The binder covers a largely helical surface of a DUF5680 domain-containing protein from Clostridia, where nonpolar side chains lie among lysines, glutamates and an arginine, with loops and strand residues alongside.

Target sequence: MLDLLQRTIIEGRLSCYVKKTKEFNPYEKSDVYDWEFKKEINRYIFKDSYRGFNPYAGVEIIIEKDSNKVVWICDYVGYVLDKCPIGANQVYDFLKEARAKHLVECKDNLFKDFTYEKELLKYKSIFELKATGVLEKTDIYYDKELIAQHIASGIVKI

Starting minibinder, 92 residues: GEEGEEDEEDLEAFSAFLDNLFEALDDFNAGKISLEEALERVLAAISAYNPEEVEPFAQAFRKGLAEDPEGFLRDGIAPLLADLVVKMALQP

Here is the predicted structure of the unmutated complex.
Amino acid sequence: MLDLLQRTIIEGRLSCYVKKTKEFNPYEKSDVYDWEFKKEINRYIFKDSYRGFNPYAGVEIIIEKDSNKVVWICDYVGYVLDKCPIGANQVYDFLKEARAKHLVECKDNLFKDFTYEKELLKYKSIFELKATGVLEKTDIYYDKELIAQHIASGIVKI
Amino acid sequence: GEEGEEDEEDLEAFSAFLDNLFEALDDFNAGKISLEEALERVLAAISAYNPEEVEPFAQAFRKGLAEDPEGFLRDGIAPLLADLVVKMALQP
């Protein structure tokens, strides 16, 4: 069973990154970032702020409401290579689908390796855990050739 | 329509859908409710957010269960829920 912090990450990500489409943007414009999302989830506040499109970079932060303490911070960067034969929007649609599948299908630990394939696209995400640190390396392949990456580094505070 | 107000309403409704979905799944996995009770709660959550998707989900669930009961219970429910969440998130 997932702990409450990981459940908060899952619901937060589903509500912002996965929910975002051309027709619906849950993010708001930000003076510091291009886009910022904020949502209360149980005893926590989930925030995701990013800038850019290709490449993109951002940060997730989770704050415990009562203490105002940061309990999770995760920086990320991502990109689609120019050699990719499909558009970055198409790759990001697949990335969004793959992440939604991972977020819902994880049973007891979000930070567990995951793969997903659809047509010529393959998503492979690998996690490395050290002390309270979480490193994510996610590769996307088109017809077996690497065409995109997402790299994230997070810290869970106990 | 009015973007700000409609967007906030949809986000709140989507959040409620996720809360209901994950609560039913957690209760089922903890043994607090039966599979049938979990399905009823998921269908109710779908109905509250997008009633047009109730029948397609119910049919897919019962088909998956009928074709391979042990395999579906072990490995099939989570992928089906993931497909549902993707569909709900990416509604036109």
């Amino acid at each position: 069973m997932l702990d409450l912090l990981q459940r908060t990450i899952i619901e937060g990500r589903l509500s912002c990154y996965v929910k975002k489409t051309k027709e619906f943007n849950p993010y708001e414009k930000s003076d510091v970032y291009d886009w910022e999302f904020k949502k209360e989830i149980n005893r926590y506040i989930f925030k995701d702020s990013y800038r850019g499109f290709n490449p993109y970079a951002g940060v997730e932060i989770i704050i415990e409401k009562d203490s105002n303490k940061v309990v999770w911070i995760c920086d990320y960067v991502g990109y689609v290579l120019d050699k990719c034969p499909i558009g970055a929007n198409q790759v990001y649609d697949f990335l969004k689908e793959a992440r939604a599948k991972h977020l819902v299908e994880c049973k007891d630990n979000l930070f567990k390796d995951f793969t997903y394939e659809k047509e010529l696209l393959k998503y492979k995400s690998i996690f490395e855990l050290k002390a309270t640190g979480v490193l994510e390396k996610t590769d996307i392949y088109y017809d077996k050739e690497l065409i995109a990456q997402h790299i994230a580094s997070g810290i869970v505070k106990i | 329509g009015e973007e700000g107000e409609e967007d906030e309403e949809d986000l709140e409704a989507f959040s409620a859908f996720l809360d209901n979905l994950f609560e039913a799944l957690d209760d089922f996995n903890a043994g607090k409710i039966s599979l049938e009770e979990a399905l009823e709660r998921v269908l109710a959550a779908i109905s509250a957010y997008n009633p047009e998707e109730v029948e397609p989900f119910a049919q897919a669930f019962r088909k998956g269960l009928a074709e391979d009961p042990e395999g579906f219970l072990r490995d099939g429910i989570a992928p089906l829920l993931a497909d549902l969440v993707v569909k709900m998130a990416l509604q036109p």

Helices 1 and 4 of the binder make most of the contacts. Every structure and outcome here reflects a computed picture of the interface, and none comes from an experiment. Each variant is made from the current lead and compared with it, beginning with the starting design.

Problem: In helix 4, Arg74 grazes target Lys107, and Asp83 forms a salt bridge with target Lys101. What happens with tyrosine in place of Arg74 and leucine in place of Asp83?

Solution: The variant is predicted to bind far more weakly and is set aside. It has no reliable modelled position on the target. Leucine cannot keep the salt bridge, which may contribute, but the two mutations are not separated here.

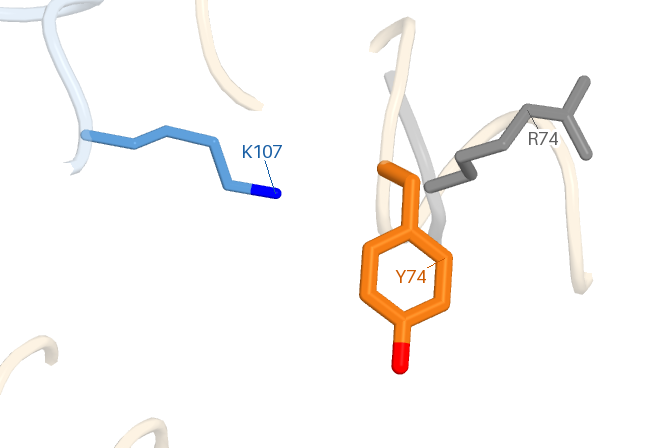
Tyrosine in place of Arg74 near target Lys107, overlaid on the lead's pose, with the old side chain gray, the new one orange and target residues blue. The close-ups each come from a single predicted structure, whose polar contacts are dashed; a bond that most other predictions lack is treated as absent in the text.

Problem: Ala78, in helix 4, rests against target Glu105. How does arginine in place of Ala78 fare?

Solution: Predicted to bind more tightly, this variant becomes the current lead. Arg78 touches target Glu105 and Lys107 and hydrogen-bonds to the backbone of target Val104 and Cys106. Its long side chain probably brings hydrogen-bond donors to carbonyls beyond alanine's reach.

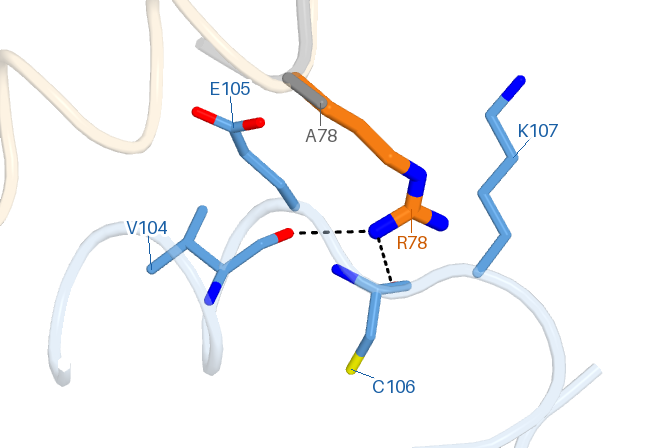
Arginine in place of Ala78, with target Val104, Glu105, Cys106 and Lys107.

Problem: Further along helix 4, Ala89 meets target Val18 and Lys19. What does serine in place of Ala89 do?

Solution: Binding is predicted to be weaker, so alanine stays. Ser89 keeps only the Val18 contact; binder Val85 also leaves target Leu14, while binder Val86 gains target Lys101. A hydroxyl may be poorly suited to these hydrocarbon contacts.

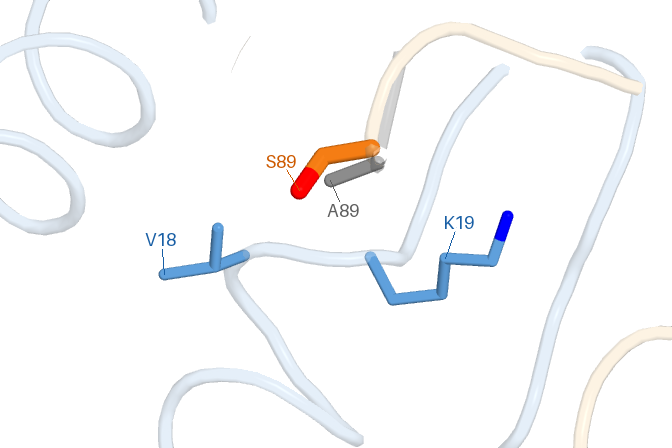
Serine in place of Ala89, beside target Val18 and Lys19.

Problem: Arg74 brushes target Lys107, while Arg78 bonds to the target backbone. What follows from tyrosine in place of Arg74 and asparagine in place of Arg78?

Solution: The pair is predicted to bind far more weakly, with no dependable docking, and is dropped. Asparagine is probably too short to reproduce the bonds of Arg78, though tyrosine may share the blame.

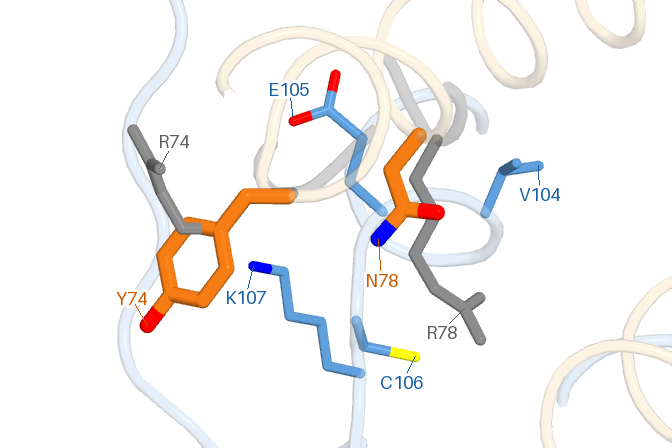
Asparagine in place of Arg78 and tyrosine in place of Arg74, with target Val104 through Lys107.

Problem: Arg78 contacts target Val104 through Lys107, and Asp83 pairs with target Lys101. What about leucine in place of Arg78 and isoleucine in place of Asp83?

Solution: The lead stands, as this variant is predicted to bind much more weakly. Its placement is uncertain, plausibly because nonpolar side chains supply neither the hydrogen bonds nor the salt bridge.

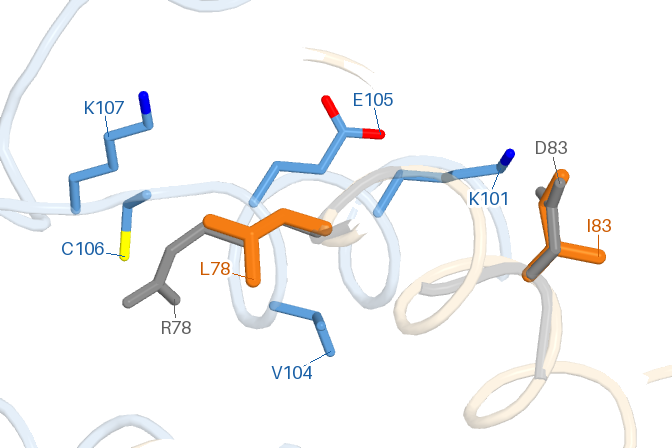
Leucine in place of Arg78 and isoleucine in place of Asp83, overlaid on the lead's pose, with target Lys101 and Val104 through Lys107.

Problem: Pro79 in helix 4 lies against target Glu105, and the terminal Pro92 skims target Lys19, Glu23 and Phe24. How does the binder respond to tyrosine in place of each?

Solution: Far weaker binding is predicted, and neither mutation is kept. No trustworthy complex emerges. The large rings might crowd the interface, or removing the prolines might alter the backbone.

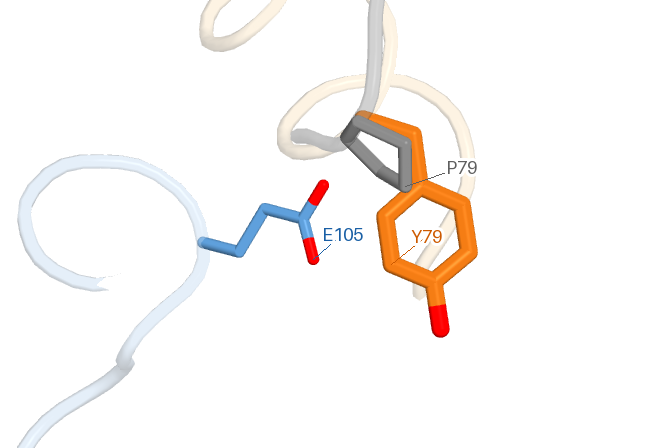
Tyrosine in place of Pro79, beside target Glu105.

Problem: In helix 1, Asp10 forms a salt bridge with target Lys19 and touches target Phe24, while Leu11 meets target Phe24 and Pro26. What comes of glutamate in place of both Asp10 and Leu11?

Solution: The variant is predicted to bind about as tightly, leaving the lead unchanged. Both glutamates preserve those contacts, although binder Val85 loses target Leu14. Glu10 retains the charge, and the methylenes of Glu11 apparently stand in for leucine.

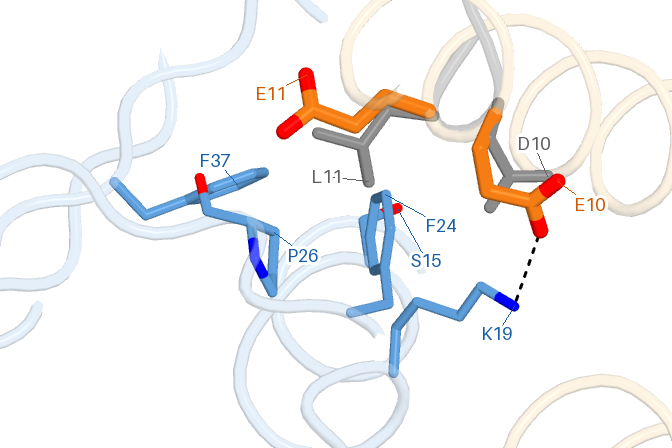
Glutamate in place of Asp10 and Leu11, with target Ser15, Lys19, Phe24, Pro26 and Phe37.

Problem: Arg74 makes glancing contact with target Lys107. What does tyrosine in place of Arg74 do alone?

Solution: It is predicted to bind more weakly, so arginine remains. Tyr74 makes a backbone hydrogen bond with target Lys107, and the contacts do not explain the decline. Both earlier pairs containing this mutation fall further, suggesting that their mutations at 83 and 78 add harm.

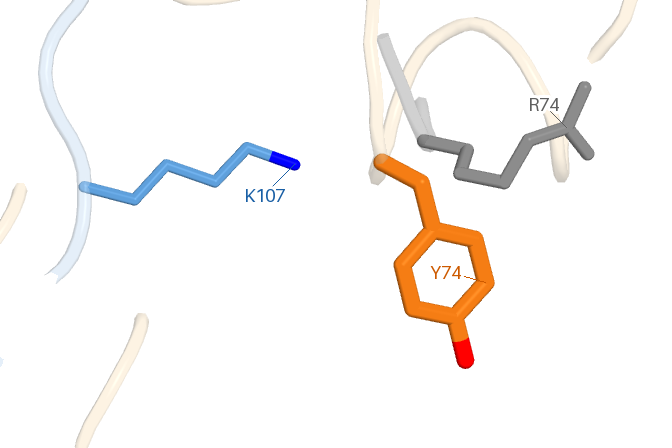
Tyrosine in place of Arg74, beside target Lys107.

Problem: Pro92, in the terminal loop, lightly touches target Lys19, Glu23 and Phe24. What is the effect of methionine in place of Pro92?

Solution: Predicted binding is far weaker, and proline stays. Met92 finds no stable partner, binder Ala89 loses target Val18, and binder Val86 gains target Lys101. Proline's rigidity may help seat the end of helix 4, which would also fit the earlier variant with tyrosine here.

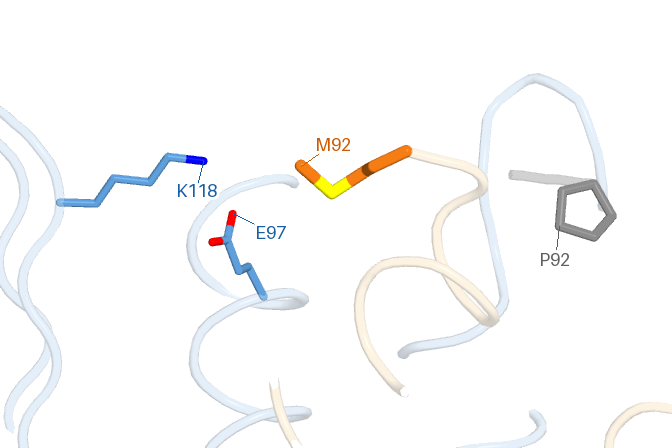
Methionine in place of Pro92, with the lead overlaid on the new pose and target Glu97 and Lys118 drawn.

Problem: Asp19 in helix 1 sits close to target Glu11, and Pro79 touches target Glu105. What results from serine in place of Asp19 and lysine in place of Pro79?

Solution: This variant is predicted to bind more tightly and takes over as the current lead. Ser19 only grazes Glu11, and Lys79 keeps the Glu105 contact. Binder Leu11 loses target Phe24, and Arg78 loses its bond to target Val104. Less repulsion at 19, a complementary charge at 79, or both may outweigh those losses.

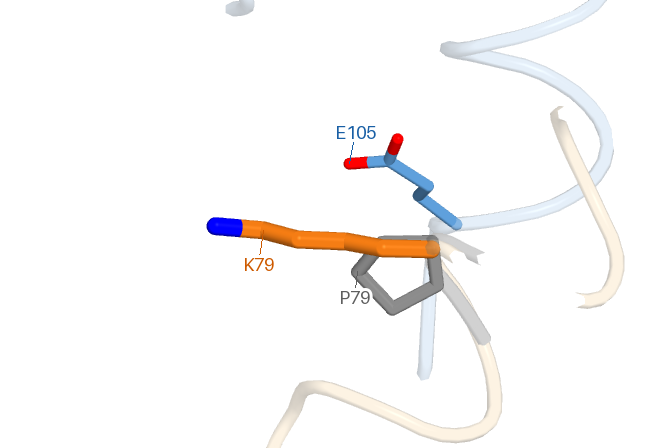
Lysine in place of Pro79, beside target Glu105.

Problem: Phe22 in helix 1 lies across target Arg7, Ile10, Glu11 and Leu14, and Tyr49 in helix 2 hydrogen-bonds to target Lys19. How do methionine in place of Phe22 and phenylalanine in place of Tyr49 fare?

Solution: The design is predicted to bind far more weakly and is discarded. Met22 merely brushes target Ile10, and Phe49 has no lasting contact. Binder Asp10 loses its salt bridge and Val85 loses target Leu14, although Leu11 regains target Phe24 and Ser19 bonds to target Glu11. Losing either the broad ring or the hydroxyl could be responsible.

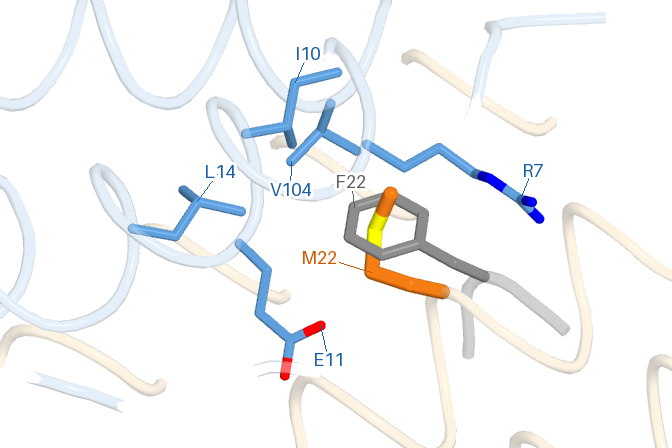
Methionine in place of Phe22, with target Arg7, Ile10, Glu11, Leu14 and Val104.

Problem: In helix 1, Asp7 touches target Phe24, and Leu18 touches target Leu14. What happens with phenylalanine in place of Asp7 and histidine in place of Leu18?

Solution: Much weaker binding is predicted, so the lead holds. The binder has no convincing placement. Polar histidine may be a poor neighbor for target Leu14, though the added ring at 7 could also matter.

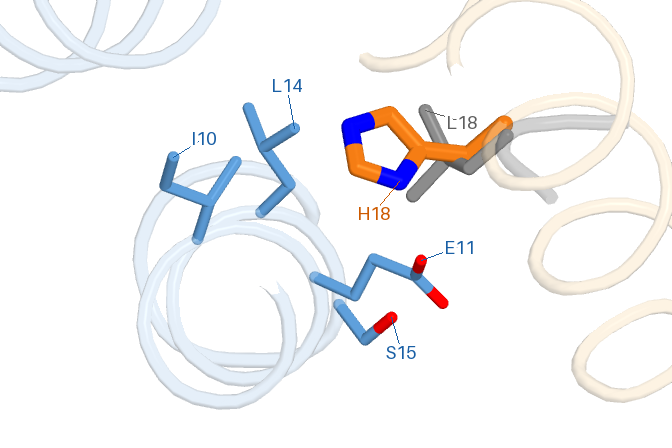
Histidine in place of Leu18, overlaid on the lead's pose, with target Ile10, Glu11, Leu14 and Ser15.

Problem: Phe22 covers target Leu14 and its neighbors, while Val85 in helix 4 meets target Leu14 and Val104. What about glutamine in place of Phe22 and tryptophan in place of Val85?

Solution: Predicted to bind far more weakly, the variant is dropped. It lacks a credible bound arrangement. Glutamine gives up aromatic packing and tryptophan may not fit, so either could disturb this nonpolar patch.

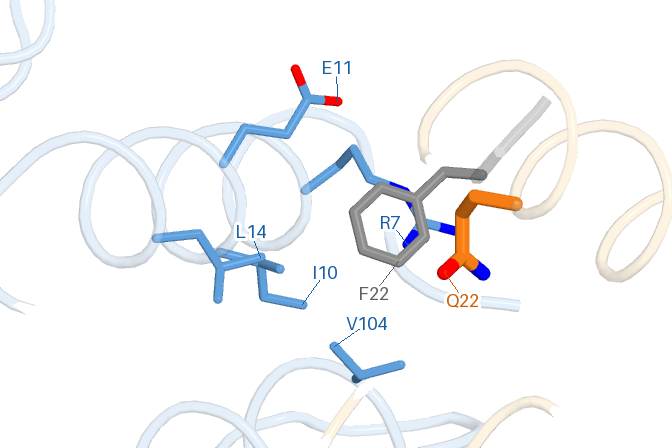
Glutamine in place of Phe22, overlaid on the lead's pose, with target Arg7, Ile10, Glu11, Leu14 and Val104.

Problem: In helix 1, Glu23 has no persistent target partner, and Asn29 skims target Met1. What follows from aspartate in place of Glu23 and glutamate in place of Asn29?

Solution: The variant is predicted to bind more tightly and becomes the current lead. Asp23 forms a salt bridge with target Arg7, and Glu29 rests against target Lys107. Binder Arg78 regains its bond to target Val104, while binder Asp75 loses a salt bridge to Lys107. Better placement of acids near these basic residues probably helps, though neither mutation can be credited alone.

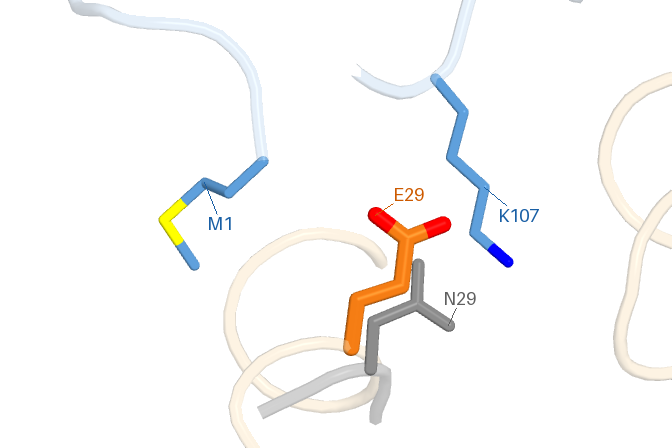
Glutamate in place of Asn29, with target Met1 and Lys107.

Problem: Gln91, in the terminal loop, makes no regular contact with the target. What does leucine in place of Gln91 do?

Solution: Predicted binding is about the same, and glutamine stays. Leucine also finds no steady partner, presumably why the exchange matters little.

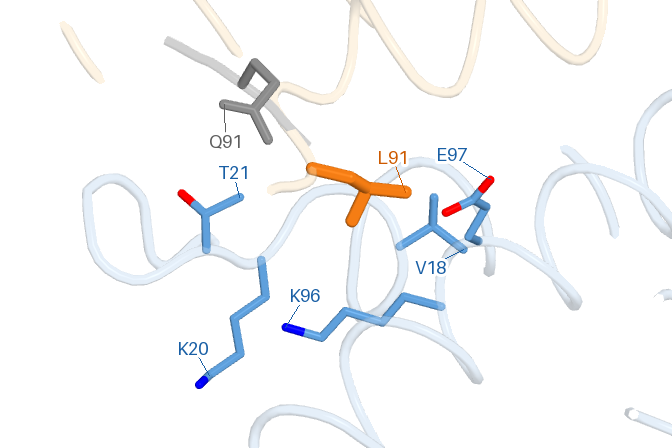
Leucine in place of Gln91, with the lead overlaid on the new pose and target Val18, Lys20, Thr21, Lys96 and Glu97 drawn.

The best design carries Ser19, Asp23, Glu29, Arg78 and Lys79, and is predicted to bind far more tightly than the start, with a confidently modelled interface.

Final sequence: GEEGEEDEEDLEAFSAFLSNLFDALDDFEAGKISLEEALERVLAAISAYNPEEVEPFAQAFRKGLAEDPEGFLRDGIRKLLADLVVKMALQP

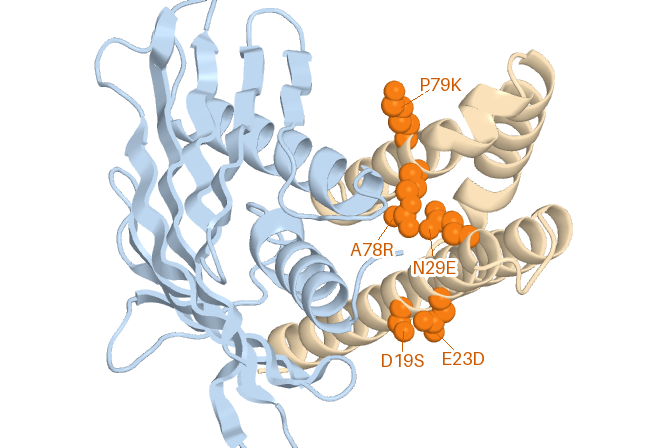
The final complex, with the target pale blue, the binder pale orange and side chains that differ from the start as orange spheres.

The predictions favor a nonpolar center: binder Leu18 and an aromatic Phe22 over target Leu14, a compact Val85 against target Val104, and a small Ala89 beside target Val18. Around it, they favor complementary polar groups. Binder acids at 23 and 26 pair with target Arg7, and one at 83 with target Lys101. An acid at 10 and the Tyr49 hydroxyl engage target Lys19. Arginine at 78, reaching the target backbone, is the one gain traced to a single mutation, while neutral Ser19 and positive Lys79 are favored together near target glutamates.

Positions 10, 11 and 91 tolerate the substitutions tried. The predictions favor keeping Arg74 and Pro92 despite their sparse contacts, and avoiding polar or oversized residues in the center and nonpolar replacements for the charged pair at 78 and 83.